# Designing a minibinder for the Wolbachia WD_0702 family putative metalloprotease

Target sequence: MLIRNLIRQATKVGNSENTTRYIEYFYQFEKFRNTLNLTLSLIKRNRLSFEIHREGLTDTEEGVCKTTQSSGINRYVIVLRRSNPYIIVHELSHMVENELNLKLEQEFLHKVYQDIEQNLKQANILVQRIIGQVIFKEI

Starting binder: HFSPEEKEALVRGFKQVFREAGLDDASAERAARRVQRILQEAGSEAAFAKRVHFLILEYMPEIKRGQEAQAQ

Every structure and binding effect here is a computational prediction, with no experimental measurement behind it.

## 1. What does F2G+F54N do to the starting design?

Result: The mutant is predicted to bind more weakly. Binder F2, in the N-terminal loop, rests on target E138, a contact glycine gives up. In helix 3, F54 lies against target N18, R21 and Y22, whereas asparagine only grazes R21. Losing either aromatic ring could be costly. The starting sequence remains the working design.

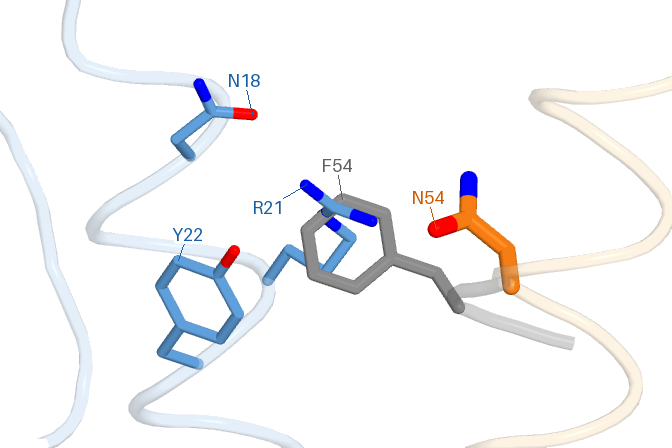
F54N beside target N18, R21 and Y22, with the old side chain gray, the new one orange and target residues blue. Here and below, any dashes link polar atoms that lie close in one sampled model; the text counts only contacts that most of the models share.

## 2. How does L10F+V52A fare?

Result: The pair is predicted to be harmless but no improvement, and is not kept. In helix 1, binder position 10 moves from target V134 and K137 to I130, I131 and V134. In helix 3, position 52 trades target I130 for V127. Binder F14 and V17 lose some packing, so gains and losses may cancel.

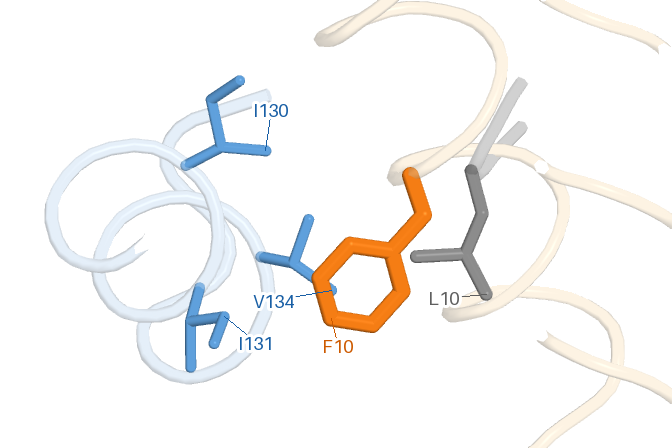
L10F near target I130, I131 and V134, with the old binder laid onto the new pose.

## 3. What happens with M60Y+P61N?

Result: The mutant is far inferior by the score. In the working design's helix 3, M60 lies against target N119, Q122 and A123, and P61 against Q28. A rigid tyrosine may fit poorly where methionine can bend, but the mutant has no reliable pose to confirm this.

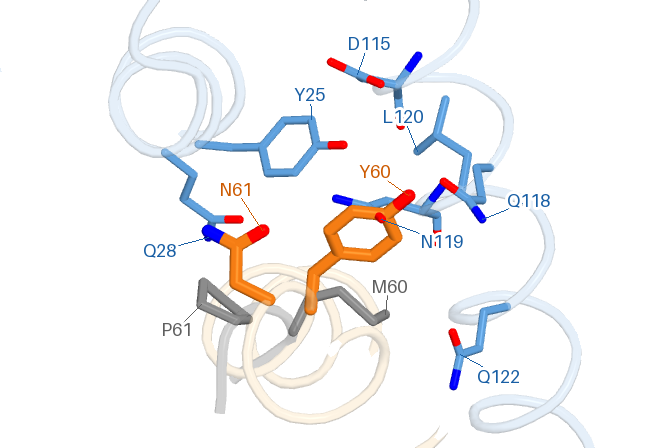
M60Y+P61N overlaid on the earlier pose, near target Y25, Q28, N119 and Q122.

## 4. What is the effect of V17I+K64R?

Result: These mutations are expected to enhance affinity. Binder I17, in helix 1, keeps valine's contacts with target R129, I130 and Q133 while adding a carbon. In helix 3, K64 only brushes the target, but arginine hydrogen-bonds to target Q118 and N119. Its branched tip suits those amides, although either mutation could supply the gain. This becomes the working design.

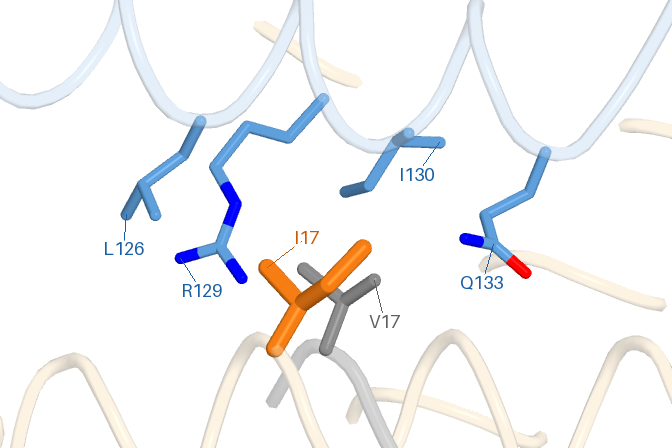
V17I among target L126, R129, I130 and Q133.

## 5. How does K50D+H53L compare?

Result: Weaker binding is predicted. In binder helix 3, K50 forms a salt bridge with target E17, and H53 a hydrogen bond with Y22. Both disappear as the pose shifts. Aspartate hardly reaches target N18 and R21, while leucine settles on A123, N124 and V127. The new packing apparently does not make up for the losses.

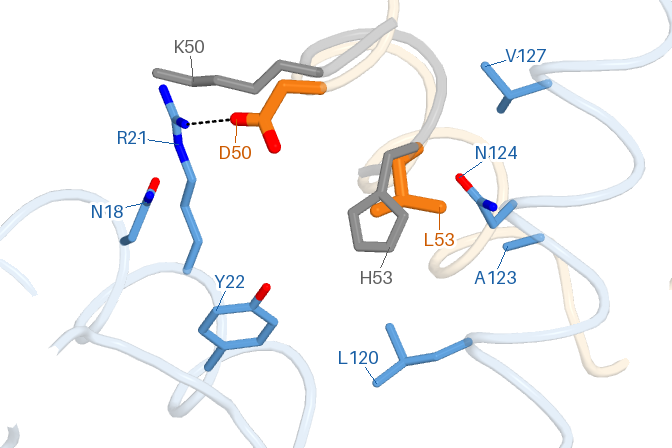
K50D+H53L with target N18, R21, Y22, A123, N124 and V127.

## 6. What comes of G43K+M60L?

Result: The pair is predicted to be very damaging. Binder loop position 43 has no lasting target contact before or after. At 60, leucine keeps target N119 and swaps A123 for Q122, while binder L57, P61 and R64 each lose an interaction. Branching may unsettle this stretch, though replacing a loop glycine could also strain the fold.

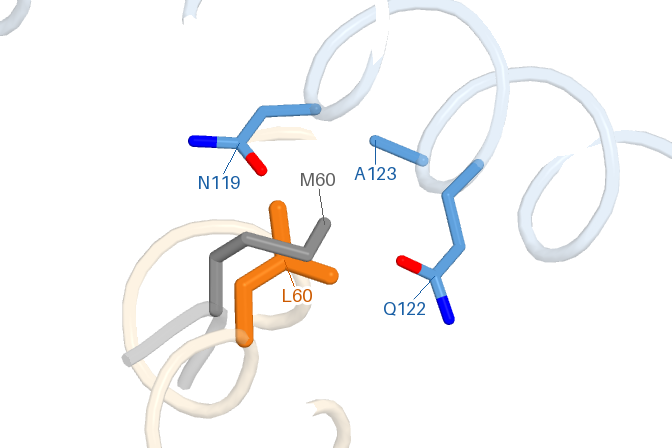
M60L beside target N119, Q122 and A123.

## 7. How does the binder respond to F48Q+K50Y?

Result: It is predicted to bind much more weakly. Binder F48, in helix 3, covers target I130, I131 and F136, and polar glutamine holds none of them. Y50 exchanges the salt bridge to target E17 for a hydrogen bond to N18. Uncovering the hydrophobic patch is the likelier cause.

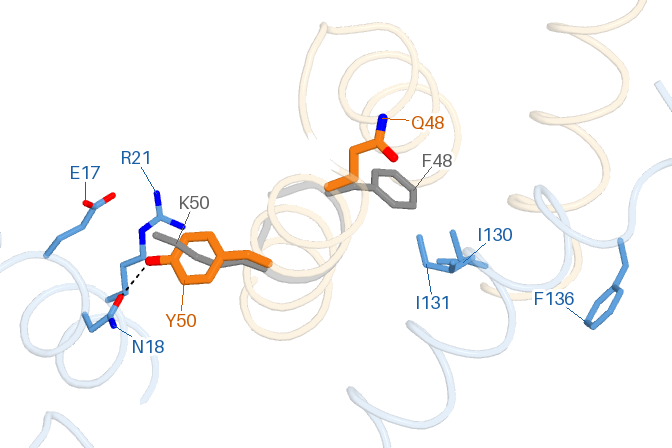
F48Q+K50Y with target E17, N18, R21, I130, I131 and F136.

## 8. What does F54Y+I56Y do?

Result: It is expected to reduce affinity sharply. Binder F54 normally meets target N18, R21 and Y22, while nearby I56 meets A123, L126 and V127. The tyrosines add a hydroxyl at one site and considerable bulk at the other. Crowding is plausible, but the modelled pose is too uncertain to tell.

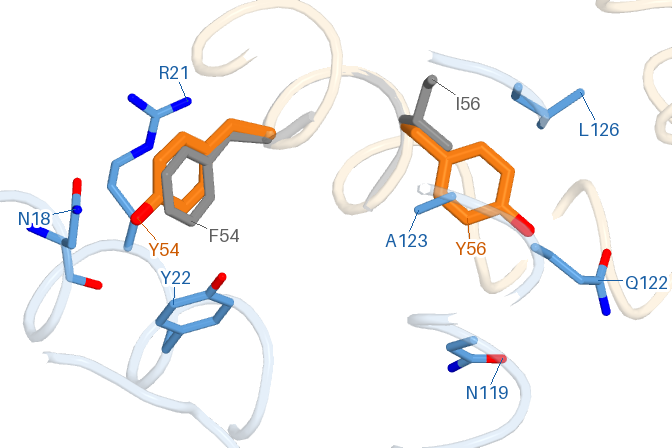
F54Y+I56Y overlaid on the earlier pose, near target N18, R21, Y22, A123 and L126.

## 9. Where does F48V+R64Y leave the design?

Result: The mutant is greatly inferior by the score. Valine has less reach than binder F48 toward target I130, I131 and F136, and tyrosine lacks the tip that binder R64 offers Q118 and N119. With no dependable pose, these remain possible explanations only.

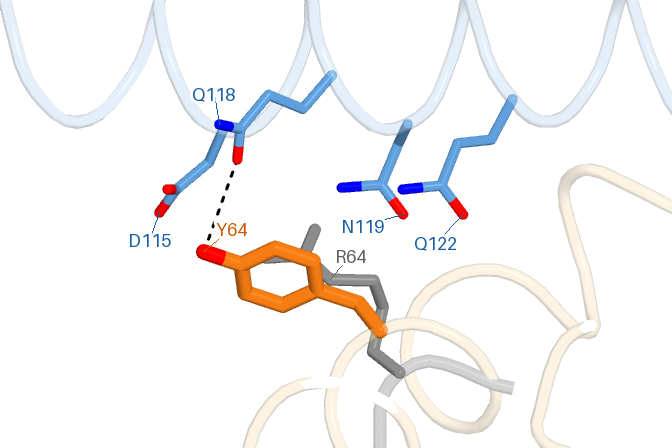
R64Y near target D115, Q118, N119 and Q122.

## 10. What changes with K50H+F54W?

Result: The mutations are predicted to be harmful. Binder H50 gives up the salt bridge to target E17 and finds no stable partner. W54 retains target R21 and Y22 but loses N18, while binder H53 and L57 both lose Y22. The larger ring may disturb its neighbors.

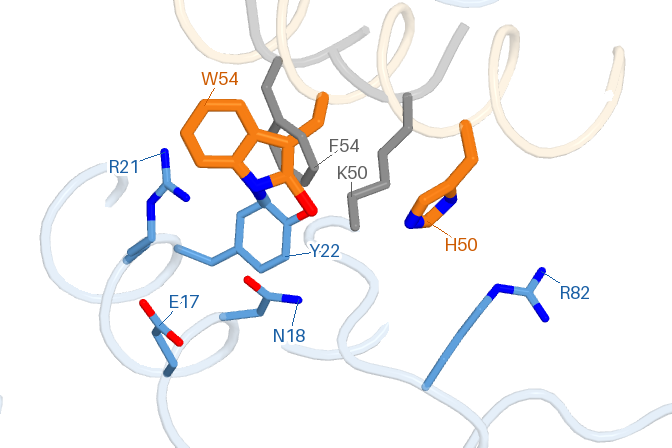
K50H+F54W with target E17, N18, R21, Y22 and R82.

## 11. How does L39A+E45A perform?

Result: Affinity is expected to fall. Binder L39, in helix 2, touches target V134 and F136, and E45, in helix 3, also touches F136. Neither alanine maintains contact, probably leaving this hydrophobic surface less covered. A new salt bridge from binder E6 to target K137 evidently does not compensate.

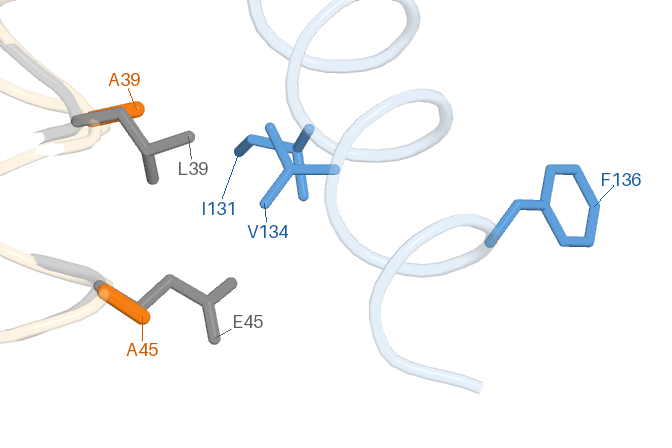
L39A+E45A near target I131, V134 and F136.

## 12. What follows from I56V+R64Y?

Result: Much weaker binding is predicted. Binder V56 preserves contact with target A123, L126 and V127. Y64 replaces arginine's hydrogen bonds to target Q118 and N119 with one to Q122, and binder Q67 loses its own bond to Q122. Both R64Y mutants fare badly, which suggests that arginine matters, though neither isolates it.

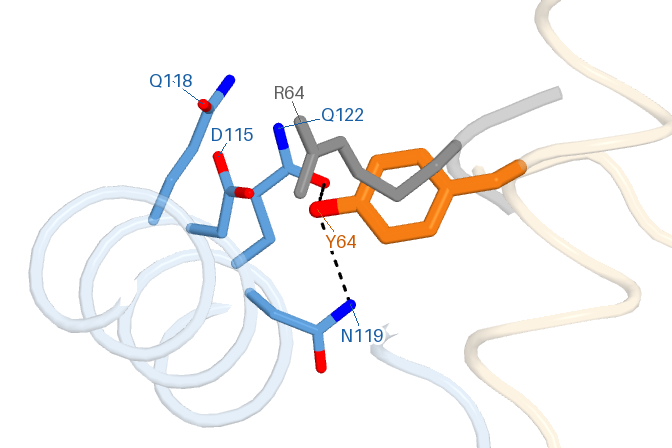
R64Y beside target D115, Q118, N119 and Q122.

## 13. What about E58M+P61E?

Result: This combination is predicted to be highly damaging. In binder helix 3, E58 only skims target Q28, while P61 sits against it. Proline may provide a compact shape or backbone geometry that glutamate cannot, but the mutant cannot be placed with confidence.

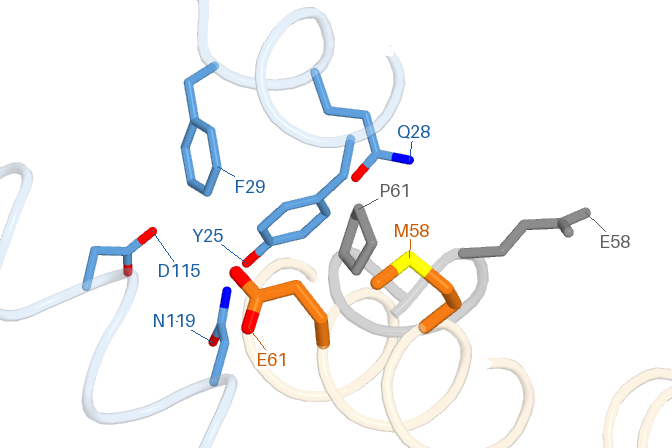
E58M+P61E overlaid on the earlier pose, near target Y25, Q28, F29, D115 and N119.

## 14. How does V52W+M60T turn out?

Result: A large drop in affinity is predicted, with no trustworthy pose. Binder V52 normally touches target I130, where tryptophan may be too bulky. Threonine is shorter than binder M60 and might not span target N119 and A123. All three mutants that replace this methionine fare very poorly, each alongside another mutation.

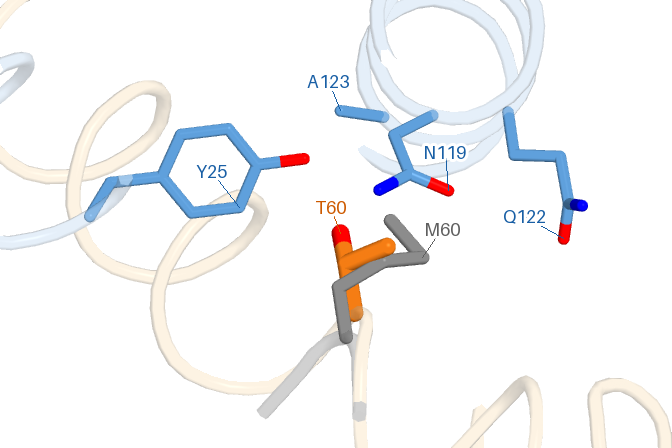
M60T overlaid on the earlier pose, near target Y25, N119, Q122 and A123.

## 15. What is the effect of A49M+K50N?

Result: The pair is predicted to be advantageous. In binder helix 3, A49 scarcely reaches target V127 and I131, whereas methionine lies against both. N50 trades the salt bridge to target E17 for a hydrogen bond to N18, so that bridge seems dispensable. Fuller hydrophobic packing may explain the gain, but the mutations are not tested separately. Both enter the working design.

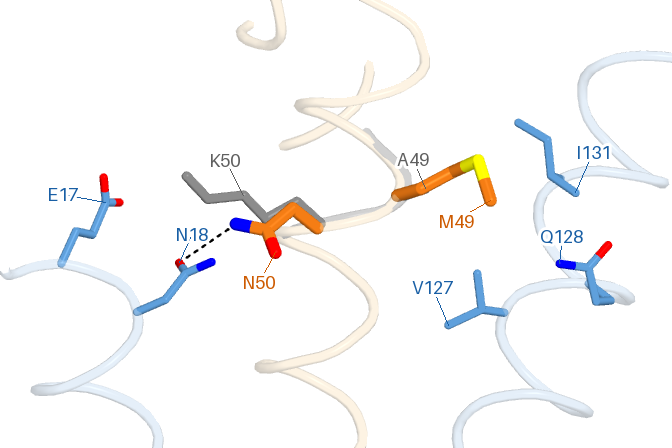
A49M+K50N with target E17, N18, V127, Q128 and I131.

## 16. What does E45R+F48W do?

Result: The mutant is inferior by the score. Binder E45 now only brushes target I131, and arginine gains a salt bridge to E138. W48 keeps phenylalanine's current partners, target I130, I131 and V134. However, binder M49 loses target V127 and L57 loses its backbone hydrogen bond to Q28, so the larger ring may seat helix 3 less well.

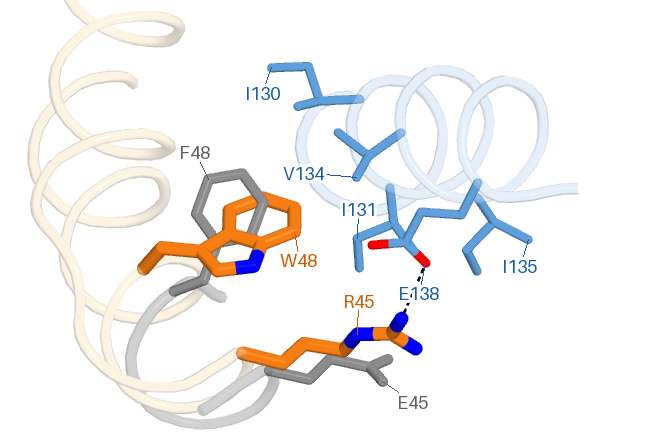
E45R+F48W with target I130, I131, V134, I135 and E138.

## 17. How does F54V+L57I fare?

Result: It is predicted to bind far more weakly. In helix 3, binder F54 covers target N18, R21 and Y22, while L57 nestles against Y25, L120 and A123. Both replacements branch close to the backbone, which may spoil the fit or the helix. The pose is too unreliable to say.

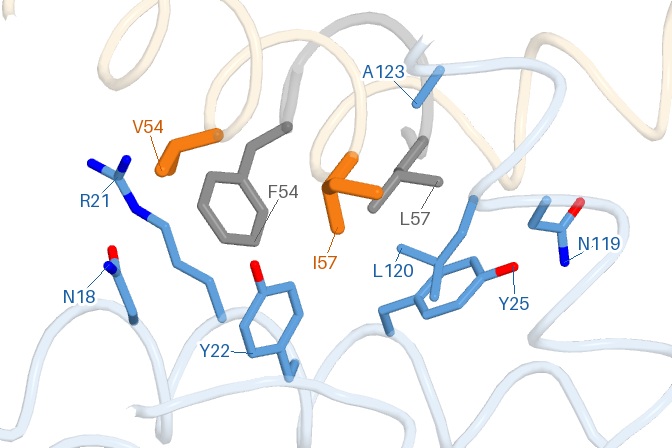
F54V+L57I near target N18, R21, Y22, Y25, L120 and A123.

## 18. What happens with F2R+H53K?

Result: Tighter binding is predicted. Binder F2 rests on target K137 and E138, whereas arginine forms a salt bridge with E138. K53 preserves histidine's hydrogen bond to target Y22. Elsewhere, binder E58 gains a backbone hydrogen bond to target Q28, though binder R51 comes near the like-charged R21. The salt bridge plausibly helps, but the credit cannot be divided. Both mutations are kept.

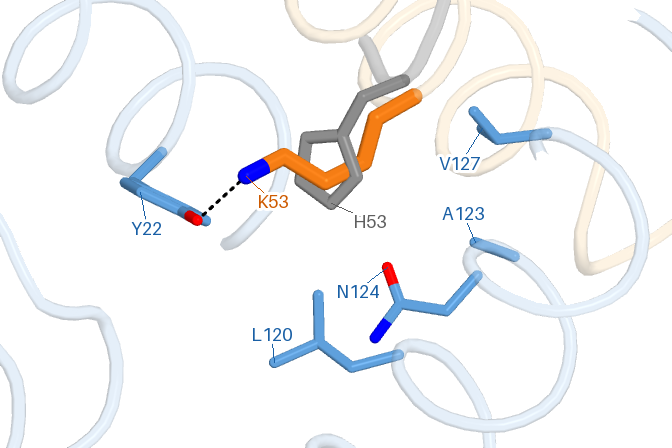
H53K among target Y22, L120, A123, N124 and V127.

## What this target wants from a binder

The best design carries F2R+V17I+A49M+K50N+H53K+K64R. It has a confidently modelled interface and is predicted to bind much more tightly than the start.

Final binder: HRSPEEKEALVRGFKQIFREAGLDDASAERAARRVQRILQEAGSEAAFMNRVKFLILEYMPEIRRGQEAQAQ

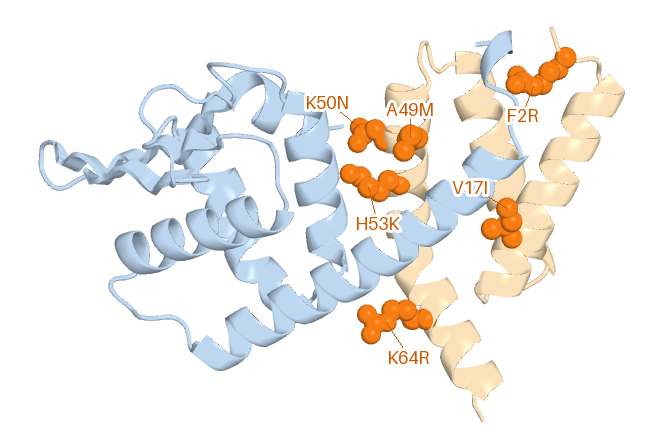
The final complex, with the target pale blue, the binder pale orange and mutated side chains as orange spheres.

Because every mutation comes paired with another, preferences at single positions are inferences. The predictions favor hydrophobic cover for the target surface from L126 to F136, supplied by binder F14, I17, F18, L39, F48, M49, V52 and I56. Further along helix 3, they favor keeping binder F54 against target N18, R21 and Y22, L57 against Y25 and L120, flexible M60 against N119 and A123, and P61 against Q28.

Around that packing, the predictions favor matched polar partners: binder R64 for target Q118 and N119, N50 for N18, a hydrogen-bonding residue at 53 for Y22, and R2 for E138.

They disfavor trimming binder L39, replacing F48, F54, M60 or P61, and putting large aromatics at 52, 56 or 64. A new salt bridge or hydrogen bond appears unlikely to pay off when it comes with lost packing.